# Side-chain replacements in an antibody Fv designed against TerB

The target was the tellurite resistance protein TerB from Azohydromonas: MSTDRDTDTPEAMARLIALLIVADTKLDPRELAMLDELDAFGRIGIERTEFMRVASELCEELGERLQQRPWLTLSERALIEAELQTVRDPARRRLVARLGAAVITADGRVQDSERVLFDHLLLRWGLTRADVSQAVREDGAGRAS

The starting Fv comprised a heavy and a light variable domain: VH: QVQLLESGAVLARPGTSVKISCKASGFTLENYYMHWVKQRPGQGLEWIGGNFLYLELAMYDPKFQGRVTITADTSTSTVFMELSSLRSEDTAVYYCARSRGFSFDYWGQGTLVTVSS VL: DIQMTQSPSSLSASVGDRVTITCKASQDISKKLSWYQQKPEKAPKSLIYYADNLADGVPSRFSGSGSGTDYTLTISSLQPEDFATYYCLQLYSLLSTFGGGTKVEIK

Structure prediction before any mutation:
């Protein structure tokens, strides 16, 4: 059951990707550069400026919670579950997972707090790290230049 | 404190395999992209491949594809490189390295592999 | 895949000289490039990351610049300990590539 107006929309996908960005800290230019390199905005069907608006709104919405916690805890599971229910299409889920991986590894590593949230997303969507790895390899093979 | 300590020098015969190790301390191994780099005597640096364990993502330069495998044991915080079908041109120093921020920020001391008949 | 053309392959310089080393990528690599110094019988040492950021403990006479396909390492006033071989590395692709190296020798 959707908790938002619409499911499987570009905005729903953008909101989930933005959640992974803001769960740790502020919006990082390297994360945005990675999304540009992967044509993320084109692939999800949203303008870059609209994505930035979605991310900014999410930052404000979560701002009070993030002041005490640099990352979302499992105690906020109901909120996370509601957001995860906004994308149900298997292909869109794989795309969000692929782009989420790029975001959390943008500086060449992954932090433990980011792993917790991302592993939860994969579990709830029936995806594995191997599914993500395959998508990363497919992007690398298809990115001739 | 981050440290990468490689295994000792190896003498091997052509056609055999070698497996060398890189013990990591001061960081969680599986959270980082780990690399192996080859340097023949008097020659430049050559990237062999790497493995980002969290994403189960192993990538190899085409020149080594099919002959190299990069694995790890997270319980001992050790990365391995196995190179098979050894040739004389595989005589080189092999470095392990950790990447972060689009740089190899820490390197092992190097392992000399000598391939001779 | 991505080719890194590093030049010059060697140069001779005196203490106090300004030294410039370049790397050209076969495609835009979005500043995902790093510079290393290697002395004989030693592991490489990180100098510059993400094209223009000085690694910890590296003297301020080293600097990096560039974007797109063209990148430069500059040593503003060469010191005796700077005679070494220098390498660039692209980390844009999952298949990383080193430049061929530049040996900086005493004149």
């Amino acid at each position: 059951m959707s908790t938002d107006r619409d499911t499987d929309t570009p905005e729903a996908m953008a909101r989930l990707i933005a959640l992974l960005i803001v769960a740790d800290t502020k919006l990082d230019p390297r994360e945005l550069a990675m999304l540009d390199e992967l044509d993320a905005f084109g692939r999800i069907g949203i303008e870059r400026t609209e994505f930035m608006r979605v991310a900014s709104e999410l930052c404000e919405e979560l701002g009070e919670r993030l002041q005490q916690r640099p990352w979302l805890t499992l105690s906020e599971r109901a909120l996370i579950e509601a957001e995860l229910q906004t994308v149900r299409d298997p292909a869109r889920r794989r795309l969000v997972a692929r782009l989420g991986a790029a975001v959390i590894t943008a500086d060449g590593r992954v932090q433990d707090s980011e792993r917790v949230l991302f592993d939860h997303l994969l579990l709830r969507w029936g995806l594995t790290r191997a599914d993500v790895s395959q998508a990363v390899r497919e992007d690398g093979a298809g990115r001739a230049s | 404190q981050v440290q990468l300590l490689e295994s000792g020098a190896v003498l091997a015969r052509p056609g055999t395999s070698v497996k060398i190790s890189c013990k990591a301390s001061g960081f969680t191994l599986e959270n980082y992209y780990m690399h192996w780099v080859k340097q023949r005597p008097g020659q430049g640096l050559e990237w062999i491949g790497g493995n980002f364990l969290y994403l189960e993502l192993a990538m190899y330069d085409p020149k080594f594809q099919g002959r190299v495998t990069i694995t790890a044991d997270t319980s001992t915080s050790t990365v391995f490189m196995e190179l098979s079908s050894l040739r004389s041109e595989d005589t080189a120093v092999y470095y392990c390295a950790r990447s972060r921020g689009f740089s190899f920020d820490y390197w092992g001391q190097g392992t000399l592999v000598t391939v001779s008949s | 895949d991505i080719q890194m053309t590093q030049s010059p392959s060697s140069l001779s310089a005196s203490v106090g000289d300004r030294v410039t080393i370049t790397c050209k990528a076969s495609q835009d690599i979005s500043k995902k490039l790093s510079w290393y110094q290697q002395k004989p019988e030693k592991a490489p040492k990180s100098l510059i990351y993400y094209a223009d950021n000085l690694a910890d403990g590296v003297p301020s006479r080293f600097s990096g610049s560039g974007s797109g396909t063209d990148y430069t390492l500059t040593i503003s006033s060469l010191q005796p300990e700077d005679f070494a071989t220098y390498y660039c590395l692209q980390l844009y692709s999952l298949l990383s590539t080193f430049g061929g190296g530049t040996k900086v020798e005493i004149k």

The site was rich in arginine and spanned a target loop around Asp107–Val110 and neighbouring helices. Heavy CDR-H1, CDR-H2 and CDR-H3 converged on the loop, with the first two also reaching target Arg115 and Arg129, while the light chain met target Glu37.

All structures and binding outcomes here were computed, and none was measured. Numbering is sequential along each chain, and residues not labelled heavy or light belong to the target. Each trial modified the reference, meaning the best design up to that point, and was compared with it.

## 1. Heavy Y32A/E56P/R100S

The heavy Y32A/E56P/R100S variant was predicted to associate far less readily than the reference. Heavy Tyr32 (CDR-H1) and heavy Arg100 (CDR-H3) had flanked Arg109, while the backbone of heavy Glu56 (CDR-H2) hydrogen-bonded to Ser133 and Arg137. The variant could not be placed reliably. Lost aromatic packing or a proline-constrained backbone may have contributed, but the replacements were not separated.

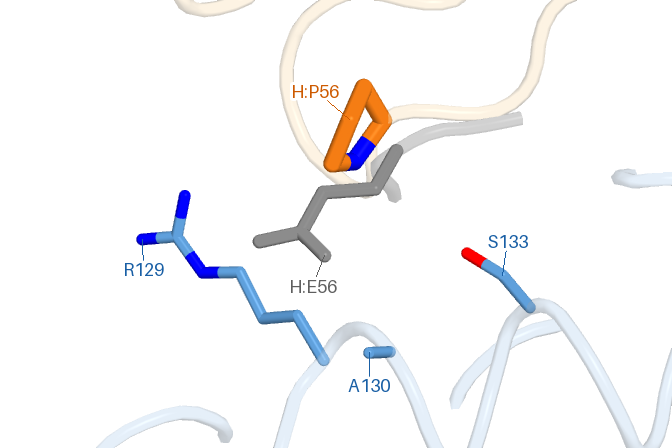
Heavy E56P near target Arg129, Ala130 and Ser133, with the old side chain gray, the new one orange and target residues blue. These views use one predicted model apiece and draw its polar contacts as dashes; the text follows the consensus of the predictions, so the two can differ.

## 2. Heavy G101S

When heavy G101S was introduced, the predicted verdict was essentially no change. This CDR-H3 position kept its backbone hydrogen bond to Asp107, and the serine added a bond to target Arg30. The extra polar contact may merely have offset the cost of displacing water. Glycine was retained.

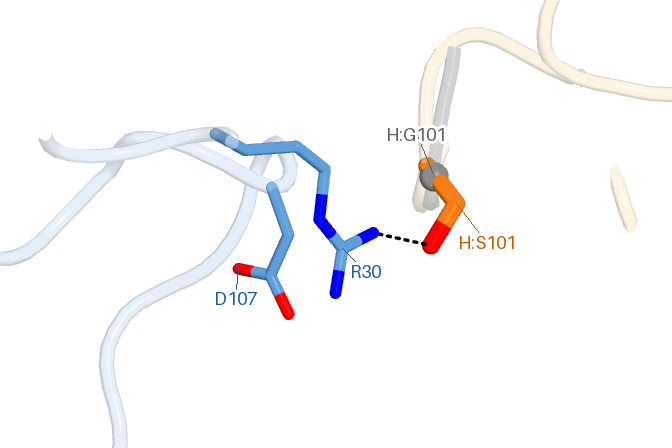
Heavy G101S with target Arg30 and Asp107.

## 3. Heavy F52D

In the heavy F52D variant, the modelled association was far weaker than in the reference. The CDR-H2 phenylalanine had lain against Thr105, Arg109 and Val110; with aspartate, no dependable binding mode emerged. Despite the nearby arginine, this patch seemed to need a broad nonpolar face more than a small, strongly hydrated anion.

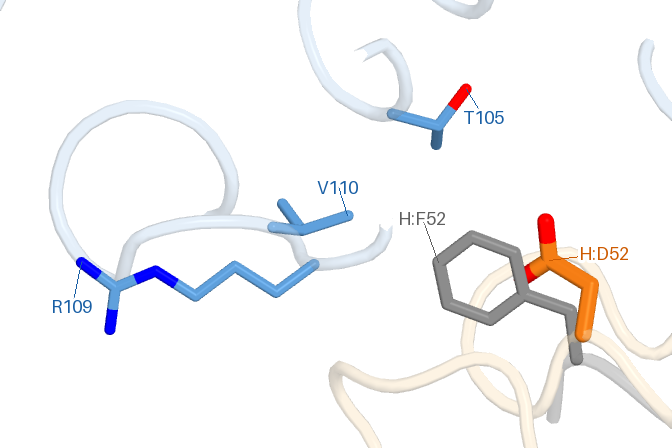
Heavy F52D with target Thr105, Arg109 and Val110.

## 4. Heavy Y32E

With heavy Y32E, the Fv was predicted to bind less tightly. Glutamate still rested against Arg109 and exchanged the tyrosine's hydrogen bond for a salt bridge. Some packing appeared elsewhere, but hydrogen bonds from heavy Asn31 to Arg115 and heavy Glu56 to Ser133 disappeared. The charge pair apparently did not repay the loss of the ring and the accompanying adjustments.

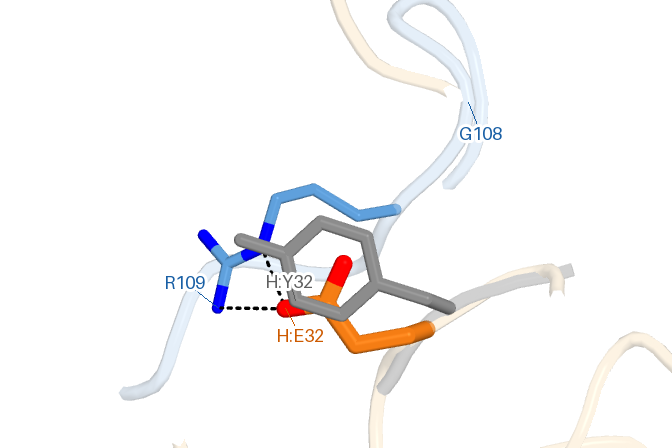
Heavy Y32E with target Gly108 and Arg109.

## 5. Light Y92K

With light Y92K, the modelled complex seemed more tightly bound, and this variant became the reference. The CDR-L3 tyrosine had packed against Glu37, which the lysine only grazed. Elsewhere, heavy Tyr33 gained a backbone hydrogen bond to Gly108 and heavy Phe52 gained packing there, while heavy Tyr32 and heavy Glu56 lost their bonds to Arg109 and Ser133, respectively. Closer seating on the loop, or a positive charge near Glu37, may have helped, although the lysine formed no salt bridge.

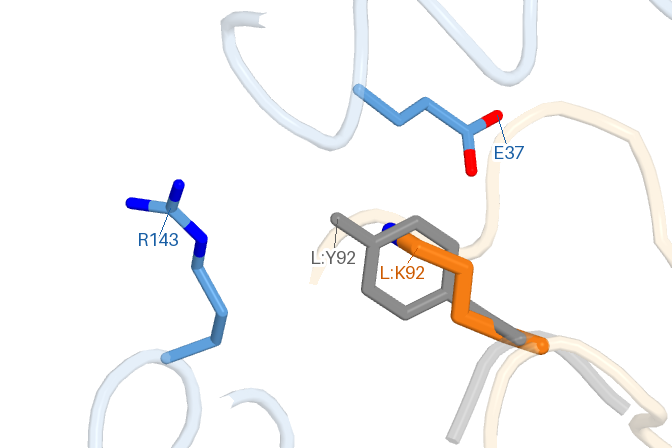
Light Y92K with target Glu37 and Arg143.

## 6. Heavy L55Q/L57Y with light K92H

Modelling heavy L55Q/L57Y with light K92H suggested much poorer binding. The two CDR-H2 leucines had contacted Thr105 and Arg137, respectively, and light Lys92 had brushed Glu37. The variant's position on the target was uncertain. Added polarity, added bulk or the lost positive charge could each have been responsible.

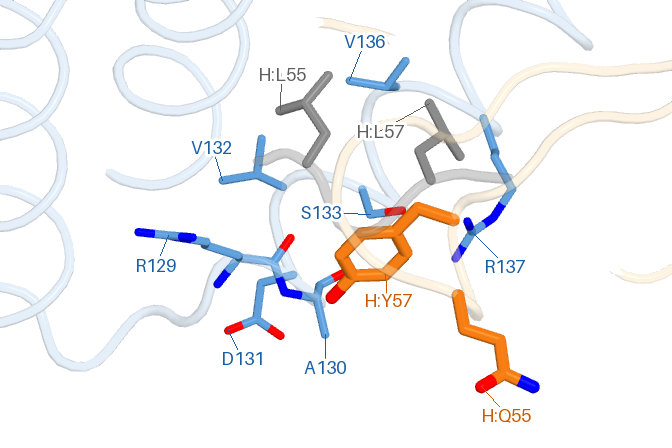
Heavy L55Q/L57Y laid onto the earlier design's pose, near target Arg129, Val132, Ser133, Val136 and Arg137.

## 7. Heavy Y54S

The heavy Y54S variant was expected to associate far less readily than the reference. This CDR-H2 tyrosine had nestled among Val110, Arg115, Phe118, Asp119 and Arg129, hydrogen-bonding to Asp119. No convincing complex was obtained with serine, which kept a hydroxyl but presumably lacked the reach for that bond and the surface to fill the space.

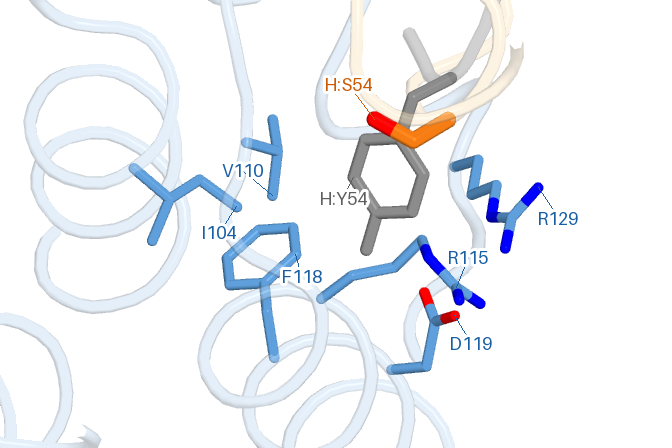
Heavy Y54S with target Ile104, Val110, Arg115, Phe118, Asp119 and Arg129.

## 8. Heavy N31V

When heavy N31V was introduced, the predicted verdict was severe impairment. The CDR-H1 asparagine had hydrogen-bonded to Asp112, Arg115 and the Val110 backbone. The valine variant had no well-defined placement. An amide can both donate and accept hydrogen bonds, whereas valine's similarly sized side chain does neither, which probably left these polar partners unsatisfied.

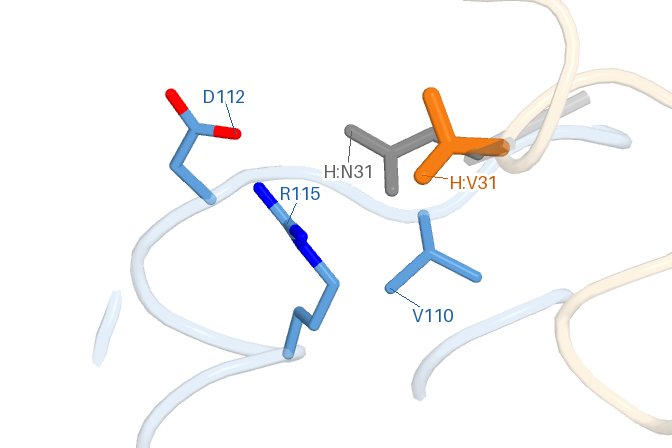
Heavy N31V with target Val110, Asp112 and Arg115.

## 9. Heavy A58V

In the heavy A58V variant, the computed association was stronger than in the reference, and the replacement was carried forward. Neither alanine nor valine at this CDR-H2 position touched the target consistently. Heavy Leu57 gained packing against Ser133, while heavy Asn31 lost one bond to the Val110 backbone and heavy Tyr54 lost contact with Phe118. These contacts did not explain the gain, which may have been indirect.

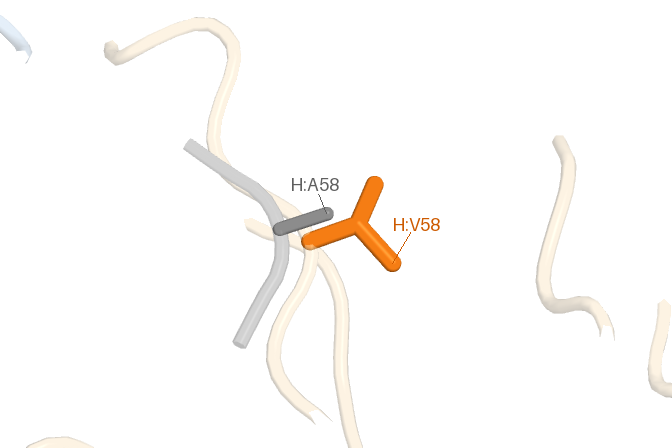
Heavy A58V, with no target residue close enough to be drawn.

## 10. Heavy R100S/F102Y with light S30H

With heavy R100S/F102Y and light S30H, the Fv was predicted to bind more tightly, and all three entered the reference. Heavy Ser100 kept contact with Arg109 while removing a close pairing of positive charges. Heavy Tyr102 preserved the phenylalanine's packing on target Arg30, Ala106 and Asp107, and its backbone bond to Asp107. In CDR-L1, light His30 packed against Glu37, which serine had scarcely reached.

Reduced repulsion and fuller packing were both plausible causes, but no replacement could be credited individually. Heavy R100S had also been present in trial 1, so its effect evidently depended on, or was outweighed by, the other changes.

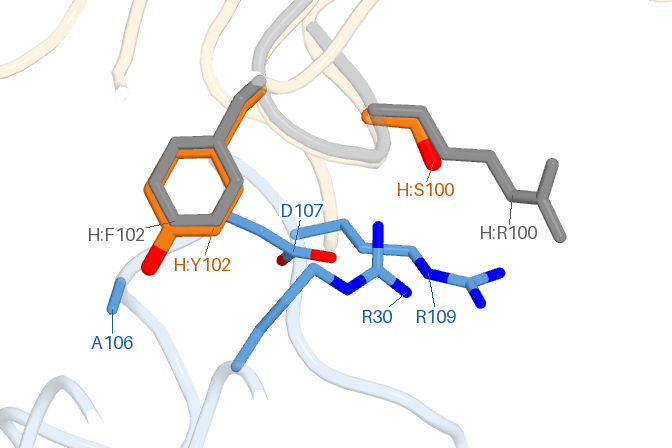
Heavy R100S/F102Y with target Arg30, Ala106, Asp107 and Arg109.

## 11. Heavy Y54A/L55P with light L94E

With heavy Y54A/L55P and light L94E, the modelled complex seemed far more loosely bound. Besides the tyrosine's contacts, the reference had heavy Leu55 against Thr105 and Val136, and light Leu94 (CDR-L3) against Gly140. No reliable arrangement was found for the variant. Given trial 7, losing the tyrosine might have sufficed, leaving the other effects unknown.

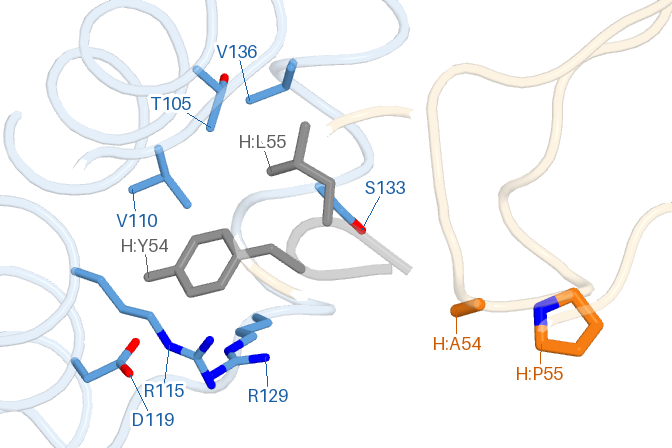
Heavy Y54A/L55P laid onto the earlier design's pose, near target Thr105, Val110, Arg115, Asp119, Arg129 and Val136.

## 12. Light L95K

Modelling light L95K suggested roughly unchanged binding. Neither side chain at this CDR-L3 position made a persistent target contact, so the added charge apparently had little to act on. Leucine was kept.

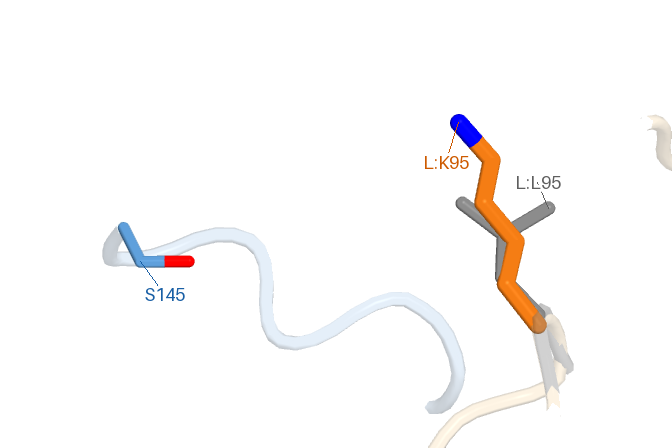
Light L95K near target Ser145.

## 13. Heavy M59I

The heavy M59I variant was predicted to associate about as readily as the reference. The CDR-H2 methionine had skimmed Arg137 and Ala141, whereas isoleucine packed against Arg137. This edge of the interface seemed to accept either hydrophobic residue, and methionine remained.

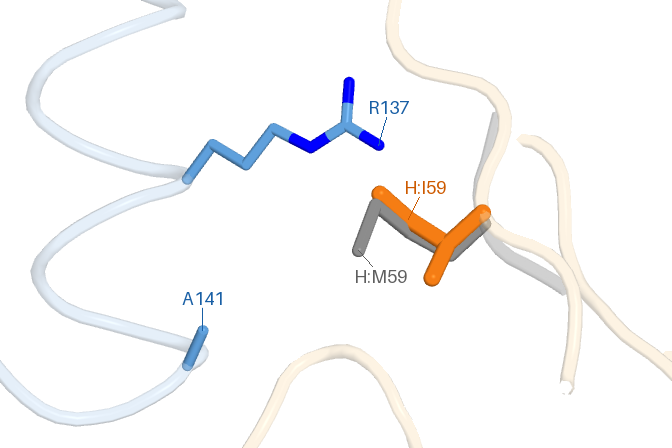
Heavy M59I with target Arg137 and Ala141.

## 14. Heavy N31D/Y54E/M59W

When heavy N31D/Y54E/M59W was introduced, the predicted verdict was a large impairment, and the binding geometry was unresolved. Heavy Asn31 and heavy Tyr54 had hydrogen-bonded to Asp112 and Asp119, respectively. Carboxylates in their place could have been repelled by those aspartates despite the surrounding arginines. The effect of tryptophan at the lightly contacting heavy position 59 could not be isolated.

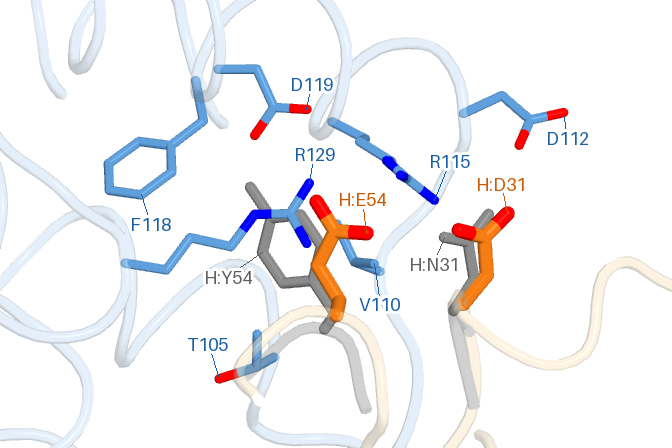
Heavy N31D/Y54E laid onto the earlier design's pose, near target Val110, Asp112, Arg115, Asp119 and Arg129.

## 15. Heavy N31W/Y54D/L55F

In the heavy N31W/Y54D/L55F variant, the computed association was far weaker than in the reference, with no trustworthy orientation. Large rings replaced the amide bonded to Asp112 and Arg115 and the leucine resting on Thr105 and Val136, while a short acid replaced the tyrosine beside Asp119. Crowding, repulsion and lost hydrogen bonds may all have contributed.

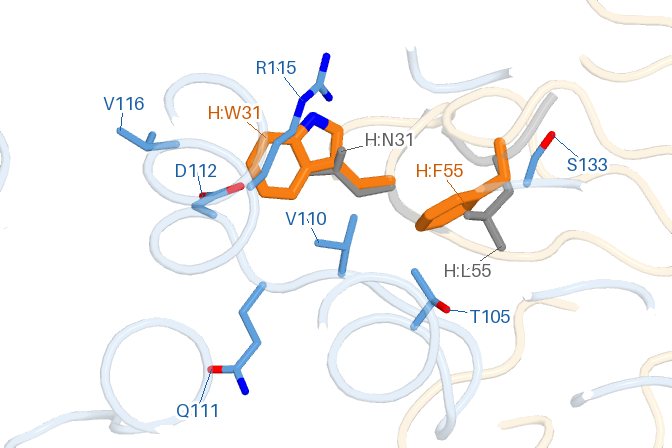
Heavy N31W/L55F laid onto the earlier design's pose, near target Thr105, Val110, Asp112, Arg115 and Ser133.

## Final design and preferences of the site

The best design came from trial 10 and carried heavy A58V/R100S/F102Y and light S30H/Y92K. Its interface was modelled with confidence, and its predicted binding was far better than that of the starting Fv.

Its sequences were: VH: QVQLLESGAVLARPGTSVKISCKASGFTLENYYMHWVKQRPGQGLEWIGGNFLYLELVMYDPKFQGRVTITADTSTSTVFMELSSLRSEDTAVYYCARSSGYSFDYWGQGTLVTVSS VL: DIQMTQSPSSLSASVGDRVTITCKASQDIHKKLSWYQQKPEKAPKSLIYYADNLADGVPSRFSGSGSGTDYTLTISSLQPEDFATYYCLQLKSLLSTFGGGTKVEIK

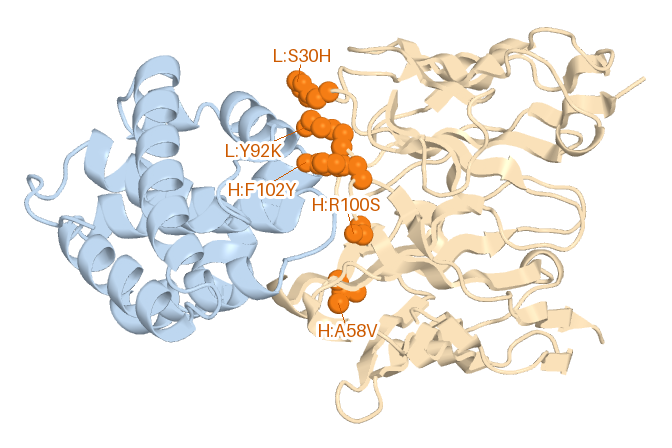
The final complex, with the target pale blue, the binder pale orange and side chains differing from the start shown as orange spheres.

The predictions favored three heavy-chain anchors, each sensitive to a single replacement: an amide at Asn31 for target Asp112 and Arg115, a nonpolar ring at Phe52 against the target loop, and a ring bearing a hydroxyl at Tyr54 to lie between Arg115 and Arg129 and reach Asp119. Tyrosine was also preferred to glutamate at heavy position 32. Backbone bonds to Asp107, Gly108 and Val110 supported these anchors, as did salt bridges from heavy Glu30 to Arg115 and Arg129 and from light Lys32 to Glu37, although neither charged residue was varied.

Predicted gains came from lysine at light position 92, valine at heavy position 58 and, only as a group, heavy Ser100, heavy Tyr102 and light His30. Heavy positions 59 and 101 and light position 95 tolerated the replacements tried. The predictions argued against shrinking the aromatic anchors, removing the amide's hydrogen bonding, or trading rings for acids simply because the target presented many arginines.